The target was a DC-UbP/UBTD2 N-terminal domain-containing protein from flowering plants (Mesangiospermae). The site was a mostly helical surface that mixed charged side chains with alanines and larger hydrophobic residues, and the binder was a nanobody.

Target sequence: MGCIGSSQARNEGGAKRKKIMKPKPWAHTEPITRAQLTNMREEFWDTSPHYGGQREIWEALRAAAEADLKLAQTIVDSAGVIVQNRDLTLCWDERGARYELPRYVLSEPTNLIREEGQ

Starting nanobody: QVQLVETGGGLVQPGGSLRLSCTASGYTSNVLMMNWVRQAPGKGLEWLSGILIRTGTAYYVDSVKGRFTISRDNAKNTLYLQMNSLQPDDTAVYFCARLDRPGGGNGGFSYWGQGTQVTVSS

This is the structural model for those sequences.
Amino acid sequence: MGCIGSSQARNEGGAKRKKIMKPKPWAHTEPITRAQLTNMREEFWDTSPHYGGQREIWEALRAAAEADLKLAQTIVDSAGVIVQNRDLTLCWDERGARYELPRYVLSEPTNLIREEGQ
Amino acid sequence: QVQLVETGGGLVQPGGSLRLSCTASGYTSNVLMMNWVRQAPGKGLEWLSGILIRTGTAYYVDSVKGRFTISRDNAKNTLYLQMNSLQPDDTAVYFCARLDRPGGGNGGFSYWGQGTQVTVSS
């Protein structure tokens, strides 16, 4: 019953395919540089697969996080990712494993410190 | 410095086949995904296919599934696109494009080739 209700037509509901979007604008608890953001992202992607889930799904999610929305949609649909939050912050696989993505791997914070040439 | 060079384009009759190659040089340790993208005359860019480097998993846009096959040869740093059952609507410039892990998200291919022309005409 977590779906949009029994009145949803099966074909129209696109029950297997939520249209994904970027997270709403957000601010990090403190301003950070792009180098710091990159390090945070690398640490997340290197560490999270050790706590559960399937390597193939983690790699698909990493590619989706870096891709434009159209490509990201194709990746998650093809990989069998079940999208709970449209911004990809919460997803599942068909085995029921949970994948939580922090916003900082999905978009830049509004208070990113802009280095020269950015 | 990273360079991507496409080859293998040309003129082919409807129903024909071509195999495109993309030879990569330069630093490769950041690569998440190698991709094929095309641009038909007067149209925008259309992503066709990509392959995840670490797992080898391939993805395709629906319009080319079953006709196109992406593959790679790691020893030669070469990406391929086998295109079968070509039709006039496949006429386009075909680019290989590289998605790196410190990309910008939303459309952030870091490197592009110069493209190779494919023309499907009788």
């Amino acid at each position: 019953m977590g779906c949009i209700g029994s009145s949803q037509a099966r074909n129209e509901g696109g029950a297997k395919r939520k249209k994904i979007m970027k997270p709403k604008p957000w601010a990090h608890t403190e301003p950070i540089t792009r180098a710091q953001l990159t390090n945070m992202r690398e640490e997340f992607w290197d560490t999270s697969p050790h706590y559960g889930g399937q390597r193939e799904i983690w790699e698909a999610l990493r590619a989706a996080a870096e891709a434009d929305l159209k490509l990201a949609q194709t990746i998650v649909d093809s990989a069998g990712v079940i999208v709970q939050n449209r911004d990809l912050t919460l997803c599942w696989d068909e085995r029921g494993a949970r994948y939580e993505l922090p916003r900082y791997v999905l978009s830049e914070p509004t208070n990113l410190i802009r280095e020269e040439g950015q | 410095q990273v360079q991507l060079v496409e080859t293998g384009g040309g003129l082919v009759q409807p129903g024909g086949s071509l195999r495109l190659s993309c030879t990569a040089s330069g630093y490769t340790s950041n690569v998440l995904m190698m991709n094929w993208v095309r641009q038909a005359p007067g149209k925008g860019l259309e992503w066709l296919s990509g392959i995840l480097i670490r797992t080898g998993t391939a993805y395709y846009v629906d319009s080319v599934k079953g006709r196109f096959t992406i593959s790679r040869d790691n020893a030669k740093n070469t990406l391929y696109l086998q295109m079968n059952s070509l039709q006039p609507d496949d006429t386009a410039v075909y680019f290989c494009a590289r998605l790196d892990r410190p990309g910008g998200g939303n459309g952030g291919f870091s490197y592009w080739g110069q493209g190779t022309q494919v023309t499907v005409s009788s």

All structures and binding outcomes here were computational estimates, and none was measured. Numbering runs sequentially along each chain and follows no antibody scheme.

In the starting model, the binder's CDR1 placed L32 against target R62 and E66, and M33 against I75. CDR2 gathered L52, R54 and T55 around target E59. In CDR3, L99 rested on target A63, E66 and A67, while R101 formed a salt bridge with target E42. Each mutant was built from and compared with the parent, meaning the best design at that point.

The mutant L52N/L99W/R101K was predicted to impair binding severely. In the parent, these positions supplied packing on target E59, packing around A63 and the E42 salt bridge. The mutant could not be placed reliably on the target, so there were no new contacts to read and no single substitution could be blamed. The starting design remained the parent.

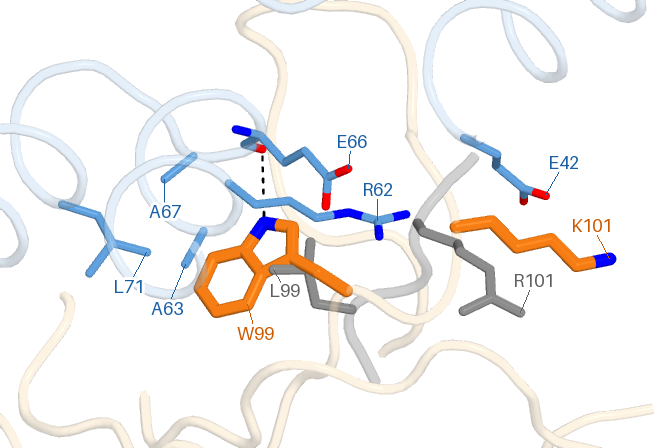
L99W and R101K near target E42, R62, A63 and E66, with old side chains in gray, new ones in orange and target residues in blue. Dashes in these pictures mark polar contacts in a single prediction; a bond that most other predictions lack is treated as absent in the text.

P102S was predicted to improve binding. The CDR3 proline had only grazed target T38 and E66, whereas serine made a backbone hydrogen bond to E66. Nearby, binder G107 gained a backbone-to-backbone hydrogen bond with target D68. Proline restricts the backbone and lacks an amide hydrogen, so its removal probably let the loop settle against the target. This mutant became the parent.

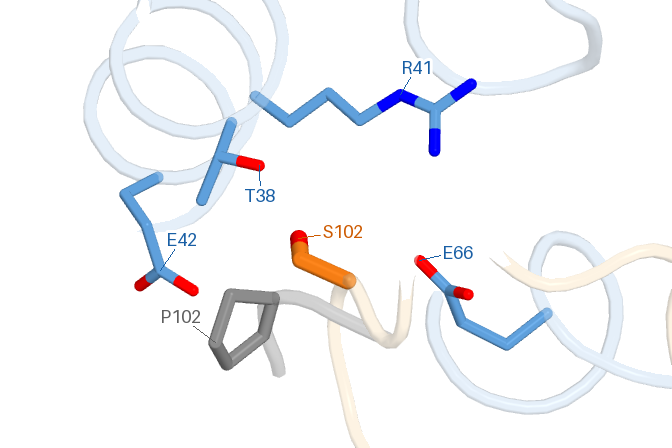
P102S beside target T38, R41, E42 and E66.

Combining R101Y, S102T and G107S was predicted to diminish binding. Y101 still lay against target R62 but gave up the E42 salt bridge. T102 and S107 added hydrogen bonds to target E66, and binder G103 and N106 gained backbone bonds to target R41 and E66, respectively. The lost charge pair may have outweighed these gains, although its effect was not isolated. The parent was kept.

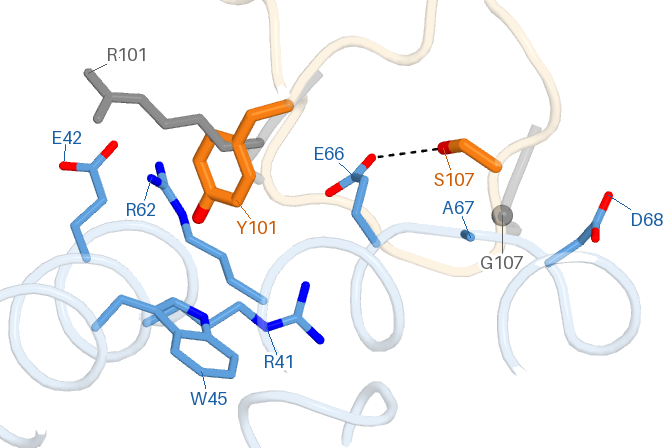
R101Y and G107S with target E42, R62, E66 and D68.

L32F, in CDR1, was predicted to impair binding. Leucine had sat against target R62 and E66, but the mutant adopted a different pose, with F32 on target I82 and W92. The larger, flatter ring perhaps did not fit where leucine had met the carbon stems of those charged side chains. L32 was retained.

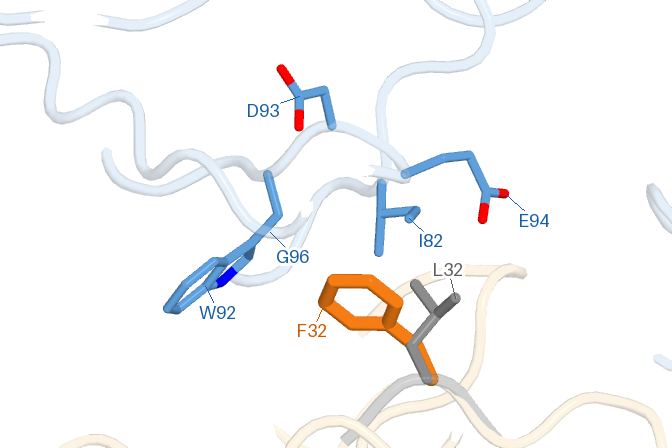
L32F near target I82 and W92, with the old binder superimposed on the new pose.

M33N with T57K was predicted to diminish binding sharply. M33 had covered target I75, and T57 in CDR2 had hydrogen-bonded to target E56. The binder took up another orientation, in which N33 only brushed target W92 and K57 found no lasting partner. Losing either the hydrophobic contact or the hydrogen bond could have unsettled the original pose. Neither substitution was kept.

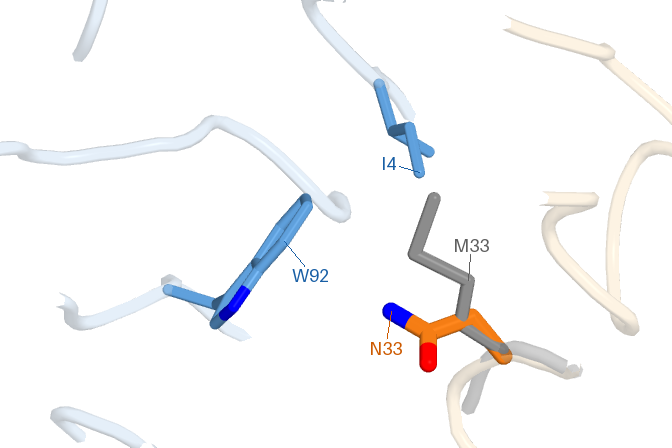
M33N near target I4 and W92, with the old binder overlaid on the new pose.

For R54Y/G107N/F109V, the prediction was strongly impaired binding. Y54 leaned on target R55 and E59 and made a backbone hydrogen bond to E59, but could not reproduce arginine's salt bridge there. N107 lost the backbone bond to target D68, and V109 lost phenylalanine's packing on target I4 and L71. New hydrogen bonds from binder T55 to target E59 apparently did not compensate, and the parent stood.

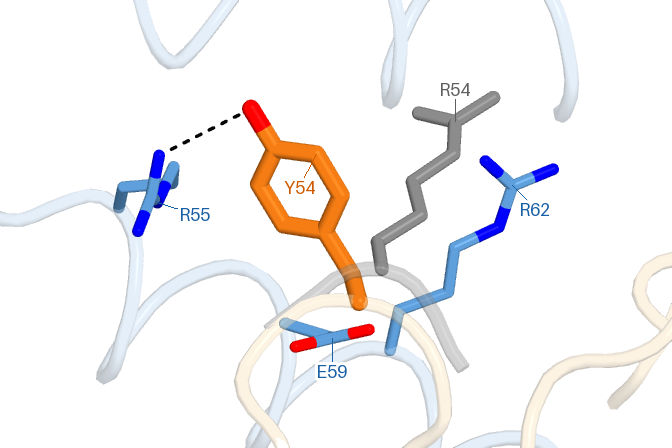
R54Y alongside target R55, E59 and R62.

R101Y, G105R and F109Q together were predicted to diminish binding greatly. Tyrosine again removed the salt bridge to target E42, R105 brought a positive charge near target R34 where glycine had made no stable contact, and Q109 scarcely reached target L71. Binder L32 gained packing on target A63, but L52 lost A60, L99 lost A63 and S102 lost its backbone bond to E66. Repulsion and looser packing may both have contributed. The mutant was set aside.

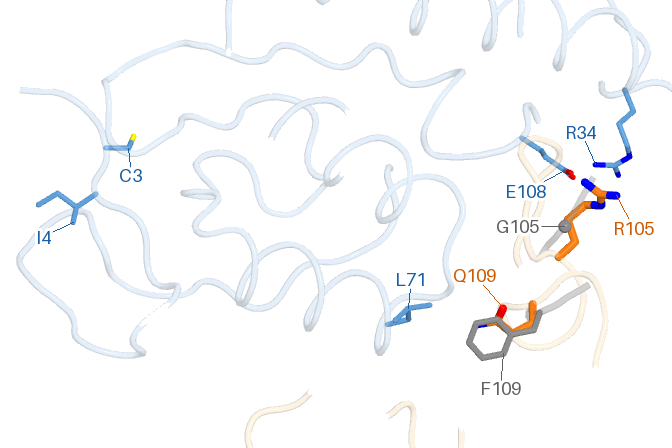
G105R and F109Q with target I4, R34, L71 and E108.

The L32S/L99K/F109N mutant was predicted to impair binding heavily, and it yielded no dependable pose. The leucines had covered the target stretch from R62 to A67, and F109 had lain on target I4 and L71. Making them all polar or charged plausibly removed too much hydrophobic surface, though the individual costs could not be separated. The parent was unchanged.

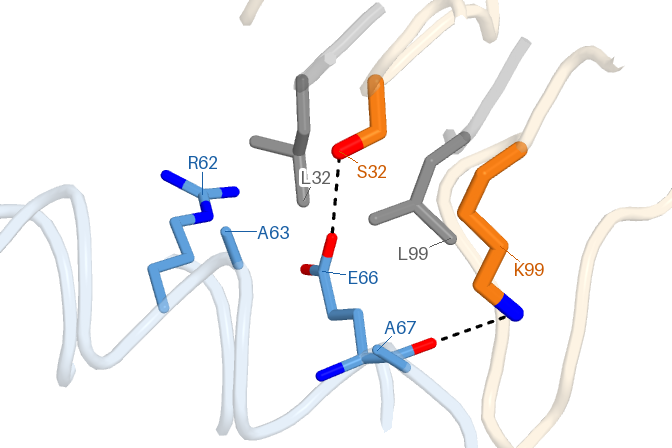
L99K and L32S near target R62, A63, E66 and A67.

S102T/N106T/G107T was predicted to diminish binding. T102 lost the backbone hydrogen bond to target E66 and only skimmed T38. T107 packed against target A67 and D68 in place of glycine's backbone bond to D68, while position 106 had no persistent contact before or after. Branched threonines may have restricted the loop shapes that allowed those bonds. None was carried forward.

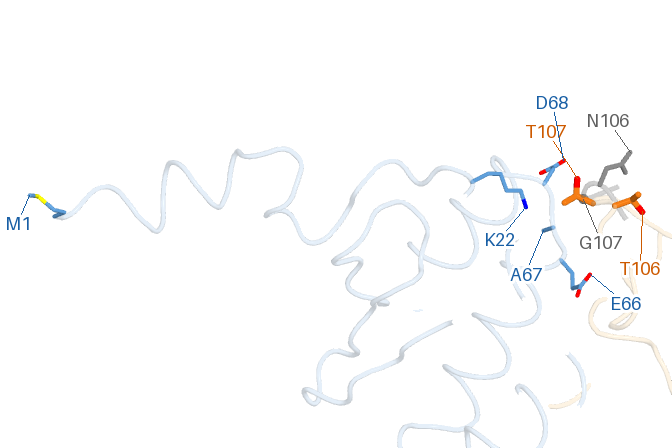
G107T and N106T with target E66, A67 and D68.

L52G alone was predicted to impair binding drastically. The CDR2 leucine had packed against target E59 and A60, and without its side chain no trustworthy pose emerged. This suggested that L52 was an anchor, although the extra flexibility of glycine might also have mattered. Leucine stayed.

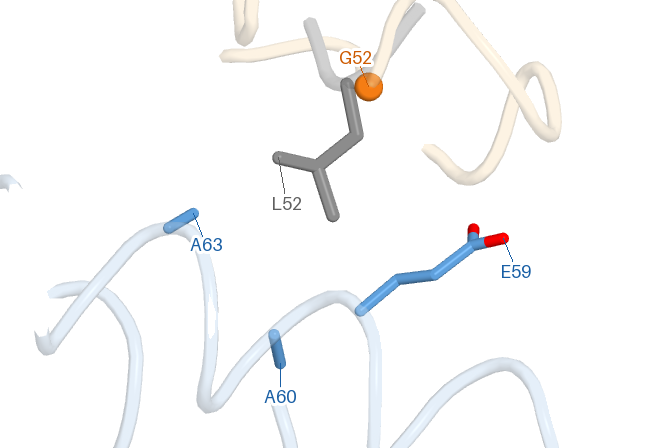
L52G opposite target E59, A60 and A63.

Pairing G104K with F109W was predicted to diminish binding substantially. G104 had lightly touched target R34 and E108, and lysine made no sustained contact. W109 kept target L71 but not I4, the pose shifted, and binder L52 came away from target A60. Added bulk in CDR3 may have nudged the whole binder out of position. The pair was dropped.

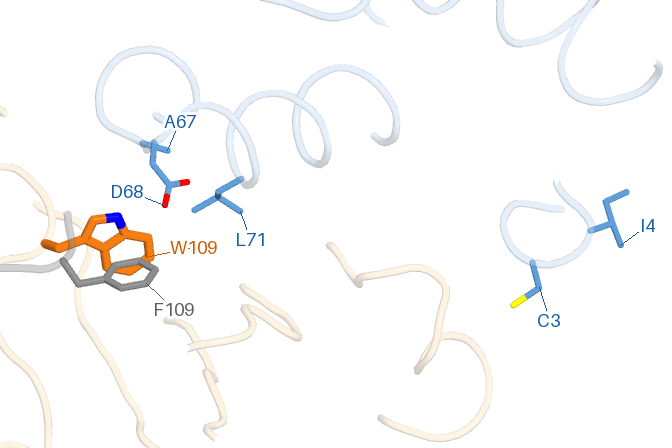
F109W near target I4, A67, D68 and L71.

T55V with G103E was predicted to boost binding. Binder T55 had packed on target E59, and the similarly shaped but nonpolar valine extended this to target R55 and E56, presumably along their carbon stems. Position 103 exchanged a glancing contact with target E66 for equally faint ones with R34 and T38. The acidic E103 might have suited the neighborhood of R34, but no salt bridge appeared. Neither substitution was tested alone, and both entered the parent.

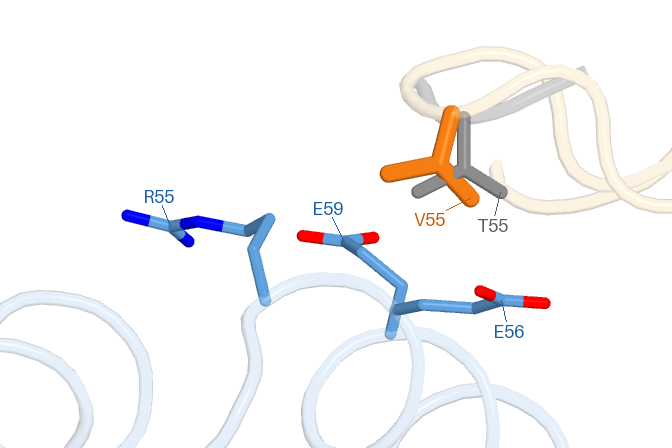
Binder T55V beside target R55, E56 and E59.

L32I plus S102Y was predicted to leave binding essentially unchanged. Isoleucine preserved the packing on target R62 and E66 and added A63. Y102 lay against target T38, replacing the hydrogen bonds that serine made in this parent to target R41 and E66. Gains and losses may have cancelled, or each substitution may have mattered little. The parent was retained.

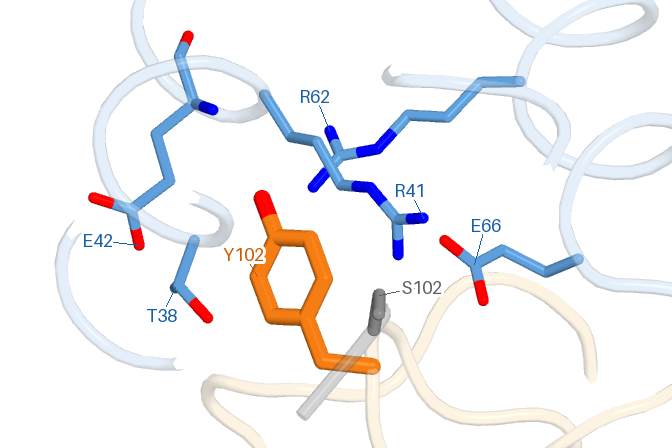
S102Y among target T38, R41, E42, R62 and E66.

The G105N/N106L/F109G mutant was predicted to improve binding. G105 had made only marginal contacts, whereas N105 hydrogen-bonded to the backbone of target A35, and binder G104 gained a backbone bond to target T38. Position 106 remained peripheral, moving from target E108 to R34. G109 and framework W47 both lost their packing on target L71, and binder R101 lost its packing on E42 while keeping the salt bridge. Binder R54 also no longer sat close to the like-charged target R55. The new bonds and reduced repulsion may have outweighed the lost packing, and this mutant became the parent.

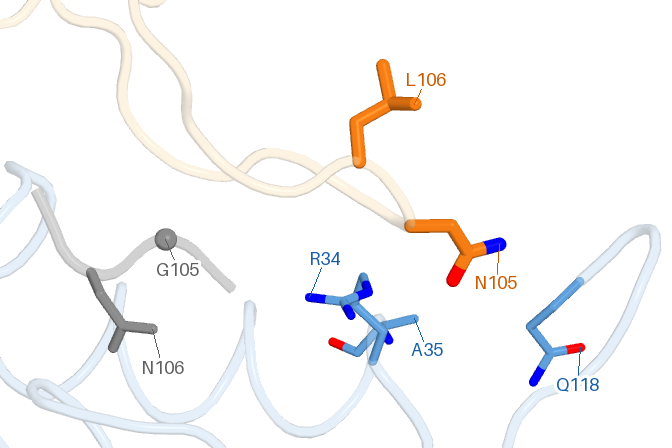
G105N and N106L near target R34, A35 and Q118, with the old binder superimposed on the new pose.

G104Y was predicted to impair binding severely. Tyrosine packed on target A35 and T38, but glycine's backbone hydrogen bond to T38 disappeared. Binder R54 gained a salt bridge with target E59 while moving back near target R55. The contacts alone did not explain so large a drop, and the loop may have depended on glycine's small size or backbone freedom. G104 was kept.

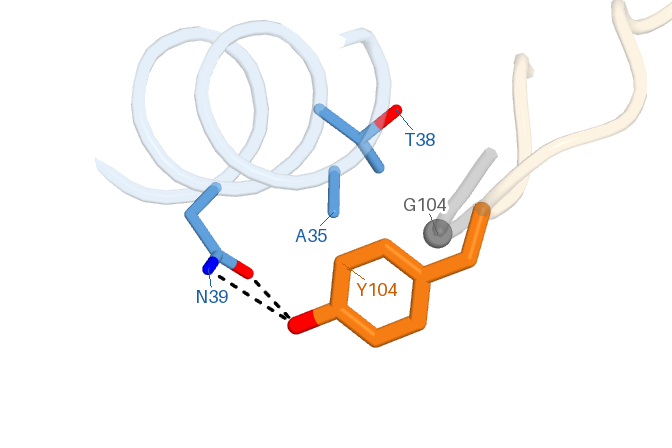
G104Y next to target A35, T38 and N39.

With L32E, N35R and D100N, binding was predicted to diminish steeply, and no reliable pose was found. Binder L32 had packed on target R62 and E66, while N35 and D100 had made only slight contact with target L71 and E66, respectively. A glutamate beside E66 was a plausible liability, but the other charge changes could also have disturbed the binder. The parent stayed in place.

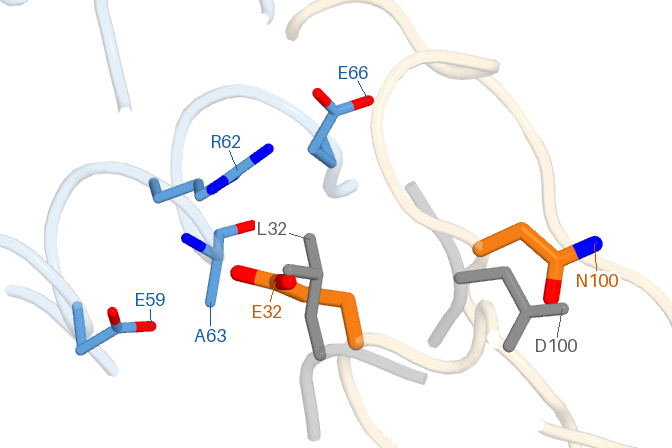
L32E and D100N near target E59, R62, A63 and E66.

The best design overall carried T55V, P102S, G103E, G105N, N106L and F109G. It was predicted to bind far better than the starting nanobody, and its interface was modelled with confidence.

Final nanobody: QVQLVETGGGLVQPGGSLRLSCTASGYTSNVLMMNWVRQAPGKGLEWLSGILIRVGTAYYVDSVKGRFTISRDNAKNTLYLQMNSLQPDDTAVYFCARLDRSEGNLGGGSYWGQGTQVTVSS

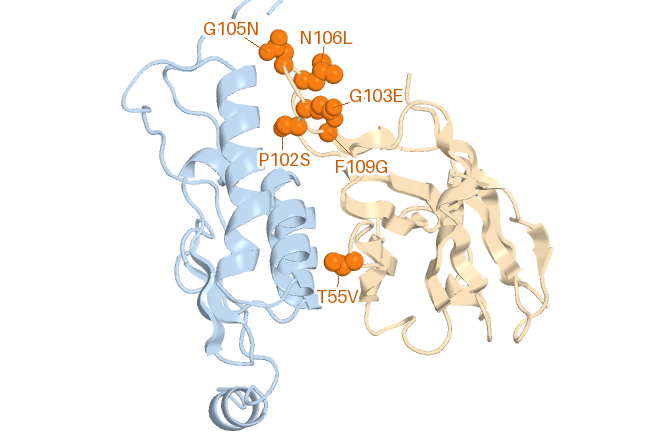
The whole final complex, with the target in pale blue, the binder in pale orange and side chains that differ from the start as orange spheres.

For this target, the predictions favored aliphatic side chains laid over the alanines and the stems of the charged residues from R55 to A67. On the binder, that meant leucine at 52 and 99, leucine or perhaps isoleucine at 32, and valine at 55. Single substitutions supported L32 and L52 directly, while the evidence for L99 and V55 came from combinations. Binder M33, W47 and Y59 completed the packing on target T74, I75, S78 and A79, although the latter two binder positions were never varied.

In CDR3, the favored features were arginine at 101 to pair with target E42, serine rather than proline at 102 beside E66, glycine at 104 for a backbone bond to T38, and asparagine at 105 to reach the A35 backbone. An aromatic residue at 109 was dispensable, at least alongside G105N and N106L. The clearest things to avoid were phenylalanine at 32, glycine at 52 and tyrosine at 104. Combinations that made the hydrophobic positions 32, 33, 52 or 99 polar, or replaced binder R54, R101 or G107, were also predicted to bind worse, even when they added hydrogen bonds.